# Fitting a minibinder to a peptidase G2 autoproteolytic cleavage domain

This site mixes exposed strand backbone, which needs hydrogen-bond partners, with greasy side chains bordered by charges. A binder has to satisfy that backbone and cover the hydrophobic surface without stranding polar groups. The target was a peptidase G2 IMC autoproteolytic cleavage domain-containing protein from Bacillota, and the binder had 66 residues. Every structure and outcome here came from prediction, with nothing measured in a lab.

Target sequence: MDGKTIDCGYFVTLDGEKICKADESDDYVLGITSATPAVIANSGDLNWKDKYVTDEWGRVLYQDVLVPAVTSKDGRAILPERTESQPVLNPVWDHTREFIPRCKRPEWVAVGLLGKILVRDDGTCQVNRYCRPNKEGIATASRYGYRVMKRIGENQVLVFFDHMRLGHLKNR

Starting binder: SDSDERIRIERVTLPNGTIVTNQVIESKKGLKILPEIDGPLNKDTIRQVVAFLRKFGGNIELLARV

A model of the two together, with the target as the first chain:
């Protein structure tokens, strides 16, 4: 096993440049581990970074490519030979190499930083109240923290998480 | 099959000097963005990345190592 993992629905904090489960002693909460599709920063999908040739403005260069005719089994032309505009591949690009992006490695997990995010809870969270991580890294009812928007199940709630903001029931 | 897609590569320098390399894919289906952070992962960088990405709407996620 080349690394640890964290299942979805846990609060996490930074530990250097890595993450670990957050608990009630953490002043800084990075986010909540997620399986929900979203804009994912830092994917590490190096497959695209140098794949295409660009101009000095970052525009991908395109070239015309002659594409062969498509014929049916009986020899009738379905599509003629044609020219298509296709992006120019970097000549050093090796599309035959196996490439395993970060998102497929177990030690890399998606962390929700902003938005409506599902999180595990201990059952105490109430809609329109707040929650914070407990010692297991799941949500527990709190006077301040992340607003509980909806109860999904016995041990699951939807929260609004904003990486930089905490809500409170009341200032004091 | 994806001949109607247009791809551009943006490099954006955030206020703290962190570079985000952003692949922007435009198609009839809409806009898809694939940002990559070139720099150390710390609180300040993450805050600036979130501020940059919130203009695209929706949930914002980061791929991070355990």
């Amino acid at each position: 096993m080349d690394g640890k993992t964290i299942d979805c629905g846990y609060f996490v904090t930074l530990d250097g440049e890595k993450i670990c489960k957050a608990d009630e002693s953490d002043d800084y909460v990075l986010g909540i581990t997620s399986a929900t599709p979203a804009v994912i920063a830092n994917s590490g999908d190096l497959n695209w970074k140098d794949k295409y040739v660009t101009d000095e403005w970052g525009r991908v260069l395109y070239q015309d490519v002659l594409v062969p005719a498509v014929t049916s089994k009986d020899g009738r032309a379905i599509l003629p030979e044609r020219t298509e505009s296709q992006p120019v591949l970097n000549p050093v690009w090796d599309h035959t190499r196996e490439f395993i992006p970060r998102c497929k490695r177990p030690e890399w997990v998606a962390v929700g930083l902003l938005g409506k995010i599902l999180v595990r809870d201990d059952g105490t969270c109430q809609v329109n109240r707040y929650c914070r991580p407990n010692k297991e890294g799941i949500a527990t009812a709190s006077r301040y923290g992340y607003r509980v928007m909806k109860r999904i199940g016995e041990n699951q709630v939807l929260v609004f998480f904003d990486h930089m903001r905490l809500g409170h029931l009341k200032n004091r | 099959s994806d001949s109607d897609e247009r791809i551009r590569i943006e490099r954006v320098t955030l206020p703290n000097g962190t570079i985000v390399t952003n692949q922007v894919i435009e198609s009839k289906k809409g806009l898809k963005i694939l940002p990559e952070i070139d720099g150390p992962l710390n609180k300040d960088t993450i805050r600036q990345v979130v501020a940059f990405l919130r203009k695209f709407g929706g949930n914002i996620e980061l791929l991070a190592r355990v």

Initially, the binder's fourth strand ran along target Val109 to Leu114, while its helix faced target Leu14, Tyr28 and Leu30. Each step mutated the baseline, meaning the best design so far, and was compared with it.

## Step 1: E5V, I46V, N59Q

E5V, I46V and N59Q together ranked better and became the baseline. On the binder's helix, Val46 kept target Leu30 and His163 but lost Leu14. Gln59 gave up Asn59's hydrogen bond to the target Lys116 backbone, and loop residue 5 lost a marginal contact. The binder also shifted, bringing its Ile25 onto target Val39 and its Leu41 onto target Leu14, so no single mutation could be credited.

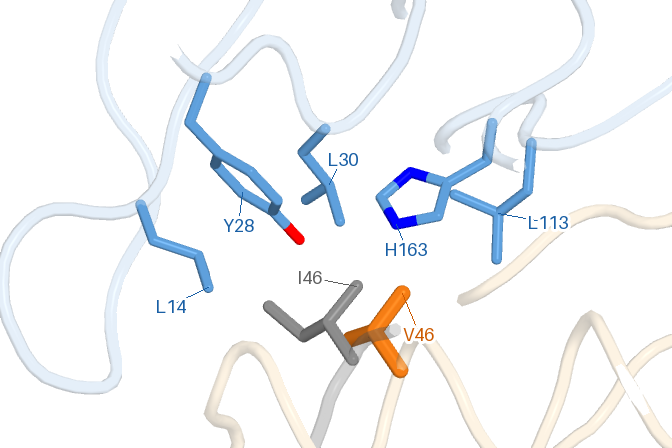
I46V among target Leu14, Leu30 and His163, with the old side chain gray, the new one orange and target residues blue. Here and below, any dashes link polar atoms that lie close in one sampled model; the text goes by what most predictions agree on, which may be fewer bonds.

## Step 2: N22A, K43E, L63M

N22A, K43E and L63M were predicted to strengthen binding, and all were carried forward. Flexible Met63, on the fourth strand, exchanged target Arg102 for Trp108 while keeping Cys103, Val109 and Ala110. Helix residue 43 stayed on target Tyr28 despite its charge reversal, and residue 22 remained outside the interface. A closer fit at 63 was one possible explanation.

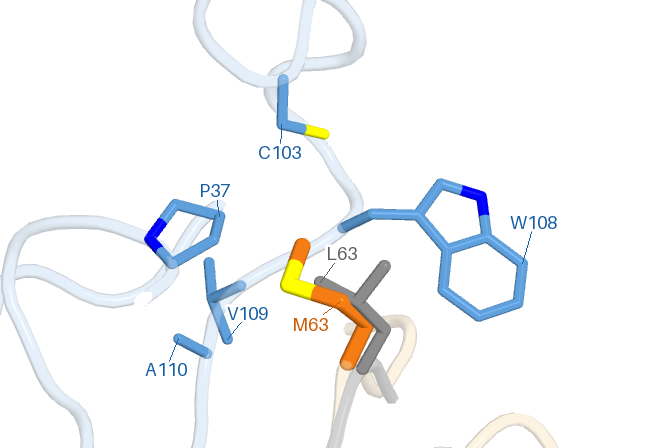
L63M beside target Cys103, Trp108, Val109 and Ala110.

## Step 3: S3T, V46W

The S3T and V46W variant ranked far worse. Trp46 kept target Leu30 and traded His163 for Leu113, while loop residue 3 had no lasting contact in either form. The contacts hardly explained such a drop, though the broad indole may have fitted poorly beneath the helix.

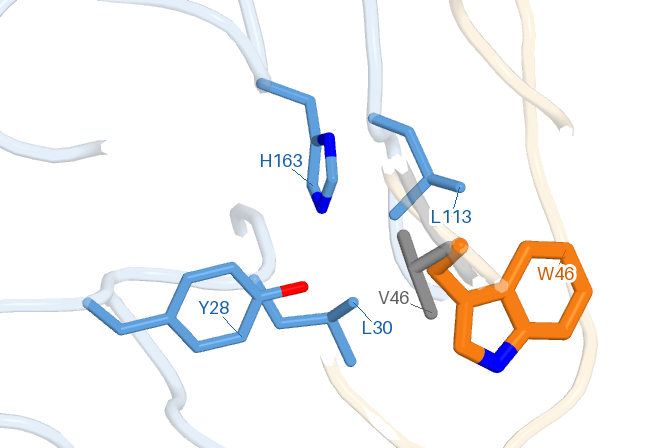
V46W near target Leu30, Leu113 and His163.

## Step 4: K29L, R65T, V66K

Combining K29L, R65T and V66K was expected to hurt. The binder's terminal Val66 had nestled against target Lys4, Thr5, Ile6, Ile19 and Val109; Lys66 kept only Thr5 and lost the backbone hydrogen bond to Glu107. Thr65 escaped a like charge, target Lys18, but also left Glu107. Loop residue 29 stayed peripheral. Replacing a hydrophobic anchor with a charge looked the likeliest cost.

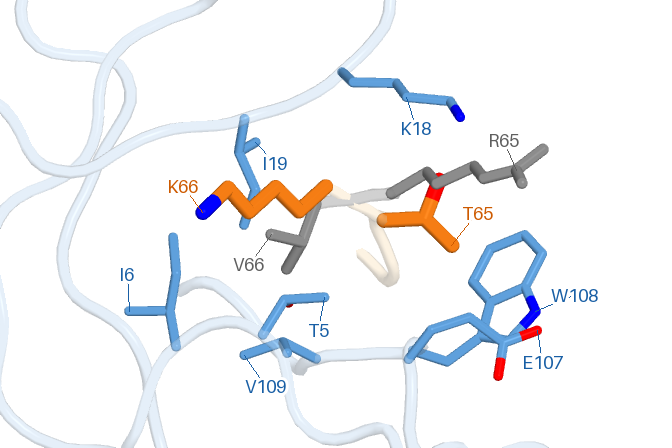
V66K and R65T beside target Thr5, Ile6, Ile19 and Glu107.

## Step 5: E43H, R54F

E43H with R54F underperformed in silico. On the helix, His43 still lay against target Tyr28. Binder Arg54 had formed a salt bridge with target Asp162, which Phe54 replaced with packing on Leu114. That hydrophobic contact may have been poor compensation for the charge pair.

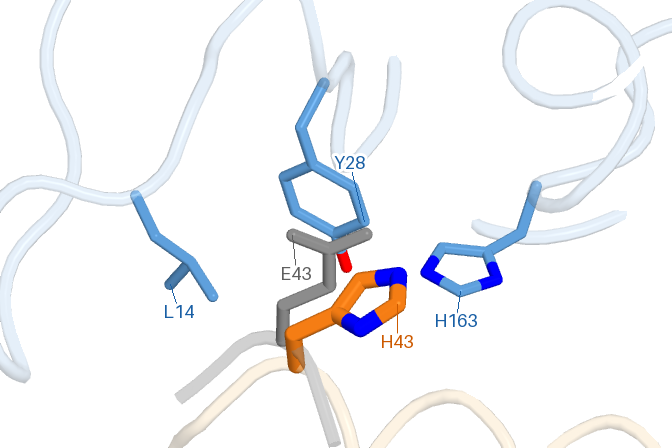
E43H near target Leu14, Tyr28 and His163.

## Step 6: K29R, L62I, R65P

K29R, L62I and R65P left the ranking about unchanged, and the baseline stayed. Binder Ile62 preserved the backbone pairing with target Val111 and the packing on Leu113, while Arg29 made no lasting contact. Pro65 lost target Glu107 but lay against Lys18 and Trp108. It also kept the backbone bond to Ile19, presumably through its carbonyl, since proline has no amide hydrogen.

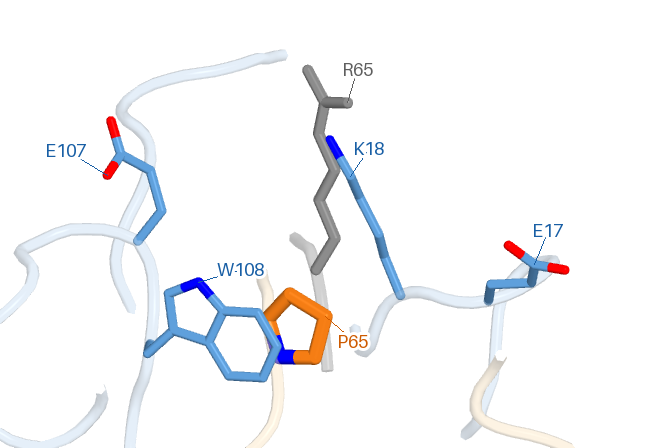
R65P among target Lys18, Glu107 and Trp108.

## Step 7: Q23L, Q59Y

With Q23L and Q59Y, the design was expected to be a weaker binder. In the current baseline, Gln59 hydrogen-bonded to the target Lys116 backbone; Tyr59 merely rested on Gly115. On the second strand, Leu23 made a new contact with target Asp45, an unpromising partner for a hydrocarbon. Either could have mattered, as could an accompanying shift in pose.

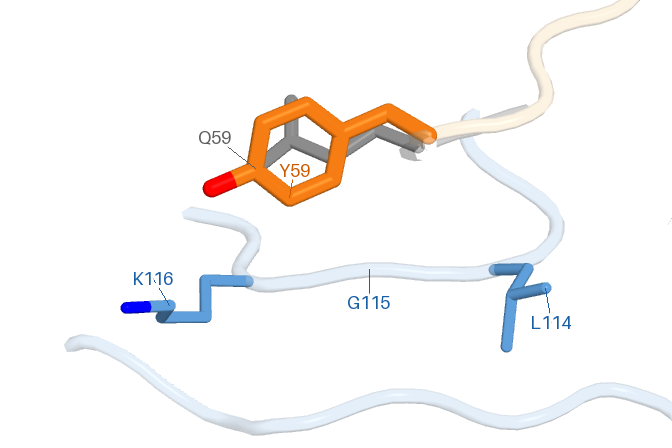
Q59Y beside target Leu114, Gly115 and Lys116.

## Step 8: R47V, I60G, E61I

R47V, I60G and E61I ranked about level with the baseline and were not kept. Helix residue 47 let go of target His163 and Met164. Gly60 lost its packing on target Leu113 and Leu114 but retained their backbone hydrogen bonds, and Ile61 swapped a hydrogen bond to target Ser34 for contact with Ala110. In the shifted pose, binder Glu43 formed a salt bridge with target Arg165, perhaps offsetting the losses.

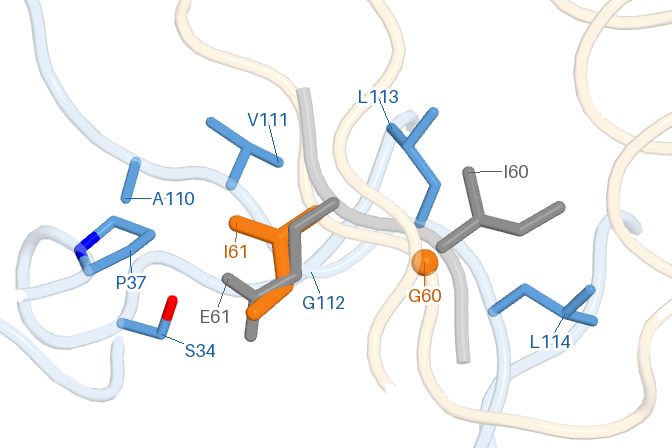
I60G and E61I beside target Ser34, Ala110, Leu113 and Leu114.

## Step 9: L34F, L41P, A64G

L34F, L41P and A64G were predicted to weaken binding. Gly64 kept its backbone bond to target Val109 but had no methyl to put against Ile19, and binder Val66 lost its packing on Val109. Loop residue Pro41 kept target Leu14 but lost Glu17, while third-strand Phe34 moved from target Val39 to Ile40. Glycine's flexibility may have loosened the end of the fourth strand.

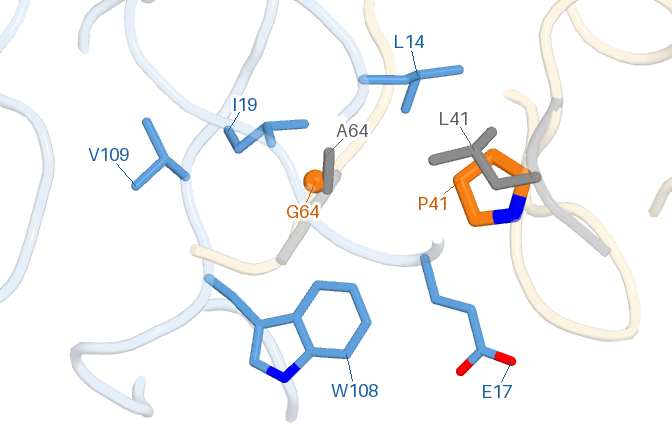
A64G and L41P with target Leu14, Glu17, Ile19 and Val109.

## Step 10: D2N, L34Y, Q59E

D2N, L34Y and Q59E made little predicted difference, so the baseline stood. Binder Glu59 retained the hydrogen bond to the target Lys116 backbone and added Gly115, suggesting that a carboxylate could stand in for the amide. Tyr34 left target Val39 for Pro37 and Ile40, and residue 2 stayed clear of the interface.

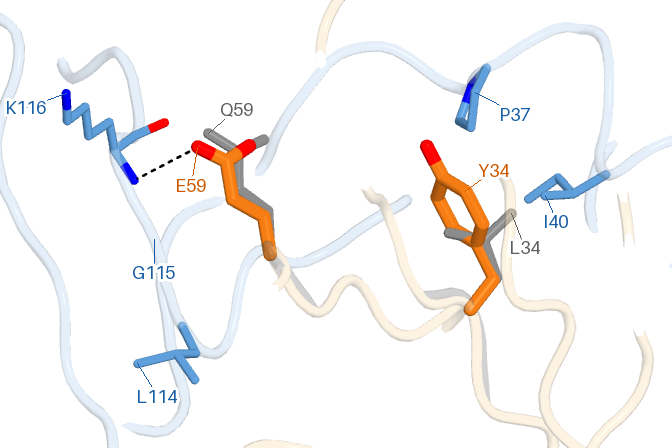
Q59E and L34Y with target Pro37, Ile40, Gly115 and Lys116.

## Step 11: N42R, E61Q, A64L

The combination of N42R, E61Q and A64L underperformed badly in silico. Binder Leu64 reached beyond target Ile19 to Leu30 and Val111. Gln61 traded the hydrogen bond with target Ser34 for one to the Ala35 backbone, and loop residue 42 still only grazed target Leu14. The pose moved and binder Ile25 left target Val39, so the extra contacts at 64 may have reflected crowding.

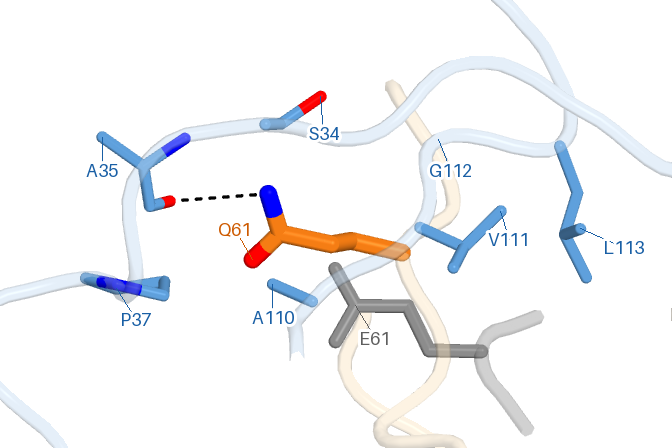
E61Q near target Ser34, Ala35, Pro37 and Ala110.

## Step 12: V46T, I60D, L62V

V46T, I60D and L62V ranked far worse. The binder could not be placed reliably, leaving no new contacts to interpret. The original side chains had covered target Leu30 and His163 (from 46), Leu113 (from 60 and 62) and Leu114 (from 60). Adding a hydroxyl and a charge while shortening residue 62 plausibly spoiled this largely hydrophobic patch.

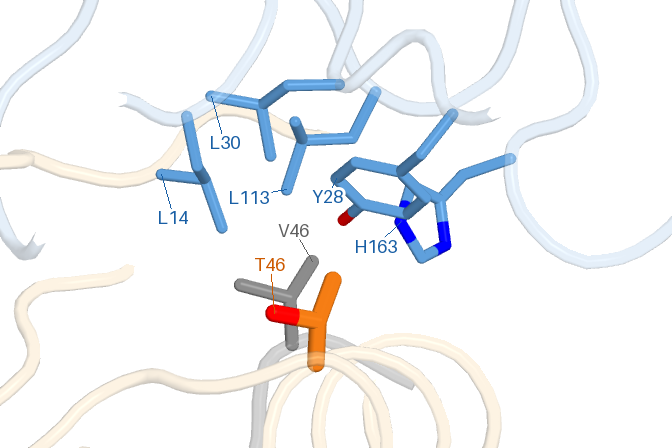
V46T laid onto the baseline's pose, near target Leu30, Leu113 and His163.

## Step 13: L41E, R47L

L41E plus R47L was expected to hurt. Binder Leu41 had lain against target Leu14 and Glu17, whereas Glu41 only brushed Leu14 and Gly16, perhaps repelled by the neighboring acid. Leu47 kept target Met164 but lost His163. The binder shifted, and its Gln59 lost the bond to target Lys116.

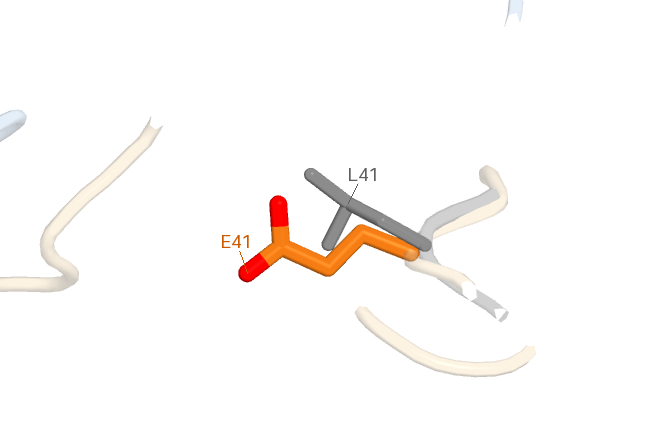
L41E, with no target residue close enough to be drawn.

## Step 14: N42M, I60Y

N42M and I60Y gave what was expected to be a much weaker binder. Tyr60 still touched target Leu114 but lost both the backbone bond to it and the packing on Leu113. Residue 42 remained marginal. The pose moved, separating binder Gln59 from its hydrogen-bond partner, target Lys116. Since glycine had preserved the pairing at 60, the bulky ring may have pried the strands apart.

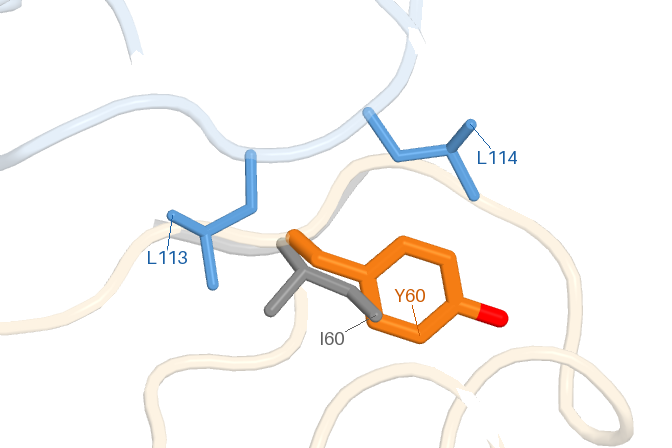
I60Y beside target Leu113 and Leu114.

## Step 15: S3D, R54K

S3D and R54K performed much like the baseline in silico and were not adopted. Binder Lys54 kept the salt bridge to target Asp162 and also touched Leu114, while Asp3 stayed out of the interface. Set beside the phenylalanine of step 5, this suggested that positive charge was the useful feature at 54.

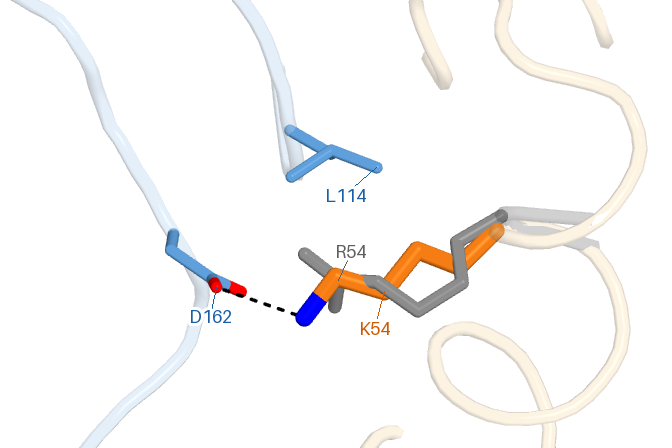
R54K beside target Leu114 and Asp162.

## Step 16: T18S, V46Y

T18S with V46Y outperformed the baseline in silico and replaced it. Tyr46 kept target Leu30 and exchanged His163 for Leu14. Binder Leu41 left target Leu14 and gained a backbone hydrogen bond to Glu17, and binder Glu43 paired with target Arg165. Residue 18, on the second strand, made no lasting contact, so tyrosine was the likelier cause. Its single ring may have suited a space that tryptophan fitted badly.

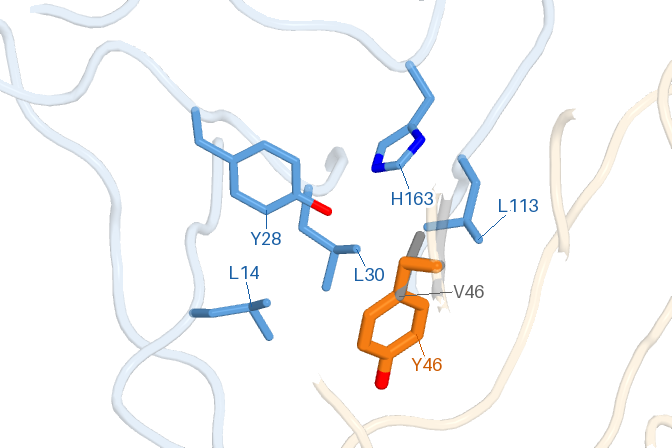
V46Y among target Leu14, Leu30 and His163.

## Step 17: E36S, L41H, A64R

E36S, L41H and A64R were predicted to weaken binding greatly. Third-strand Glu36 had touched target Leu46 and hydrogen-bonded to the Asn47 backbone; the shorter serine did neither. His41 lost its hold on target Glu17. Arg64 gained a hydrogen bond to that residue's backbone, but brought a long, charged side chain against target Ile19 and Val111. Any of these could have contributed.

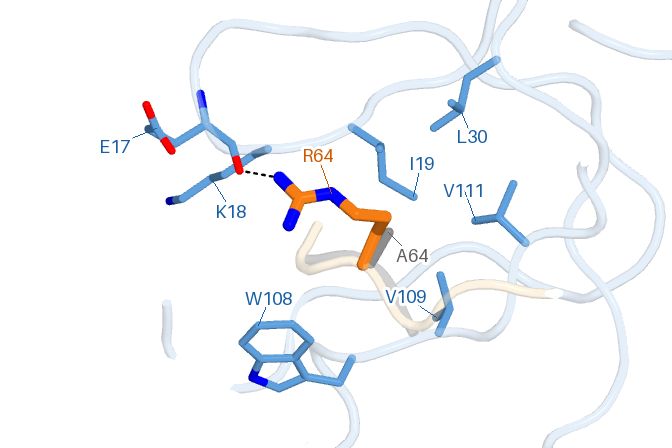
A64R near target Glu17, Ile19, Val109 and Val111.

## Step 18: R47Q, A64L, R65Y

R47Q, A64L and R65Y ranked worse. Binder Gln47 no longer set a like charge by target Arg165 and touched His163. Tyr65 similarly removed the charge near target Lys18 while keeping Glu107 and Trp108. Leu64 again extended to target Leu30 and Val111, and crowding there may have outweighed any electrostatic relief.

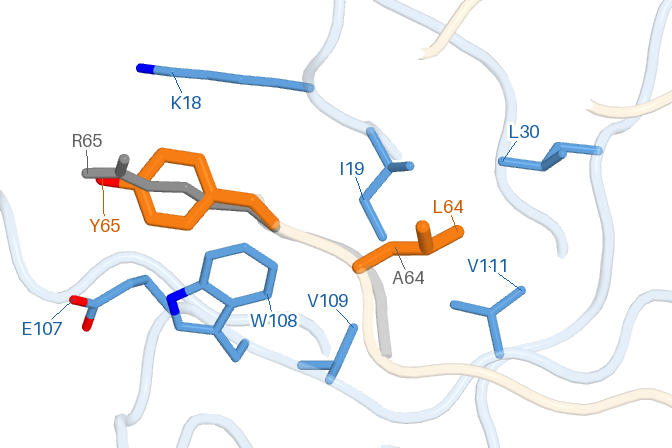
R65Y and A64L with target Lys18, Ile19, Leu30, Trp108 and Val111.

## What this target wants from a binder

The best design came from step 16 and ranked far better than the start, with a confidently predicted interface. It carried E5V, T18S, N22A, K43E, I46Y, N59Q and L63M.

Final binder: SDSDVRIRIERVTLPNGSIVTAQVIESKKGLKILPEIDGPLNEDTYRQVVAFLRKFGGQIELMARV

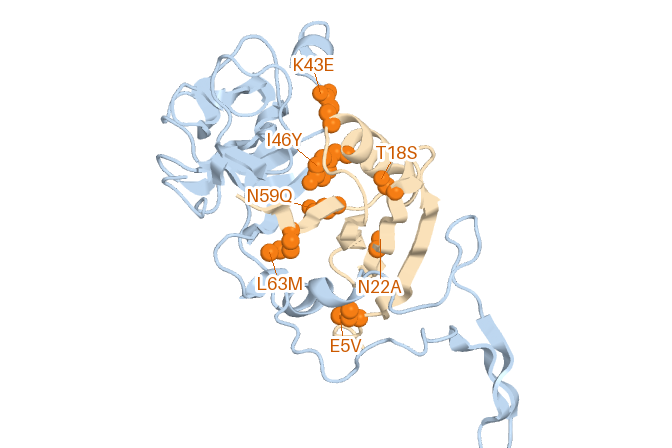
The final complex, with the target pale blue, the binder pale orange and side chains that differ from the start as orange spheres.

Because the mutations came in groups, individual preferences remain inferences. The predictions favored an intact binder strand from 60 to 66, hydrogen-bonded to the target backbone along Glu107 to Leu114 and at Ile19. That strand did best with isoleucine at 60, leucine or isoleucine at 62, methionine at 63, a small alanine at 64 and a hydrophobic valine at 66. Positions 61 and 65 appeared more adaptable.

On the binder's helix, the predictions favored tyrosine at 46 over target Leu14 and Leu30, glutamate at 43 near target Arg165, and arginine or lysine at 54 for target Asp162. Elsewhere they favored keeping binder Glu36 and Leu41, with glutamine or glutamate at 59 to reach the target Lys116 backbone.

The changes to avoid, on these predictions, were tryptophan at 46, tyrosine or aspartate at 60, lysine at 66, loss of the positive charge at 54, and either enlarging or removing the methyl at 64.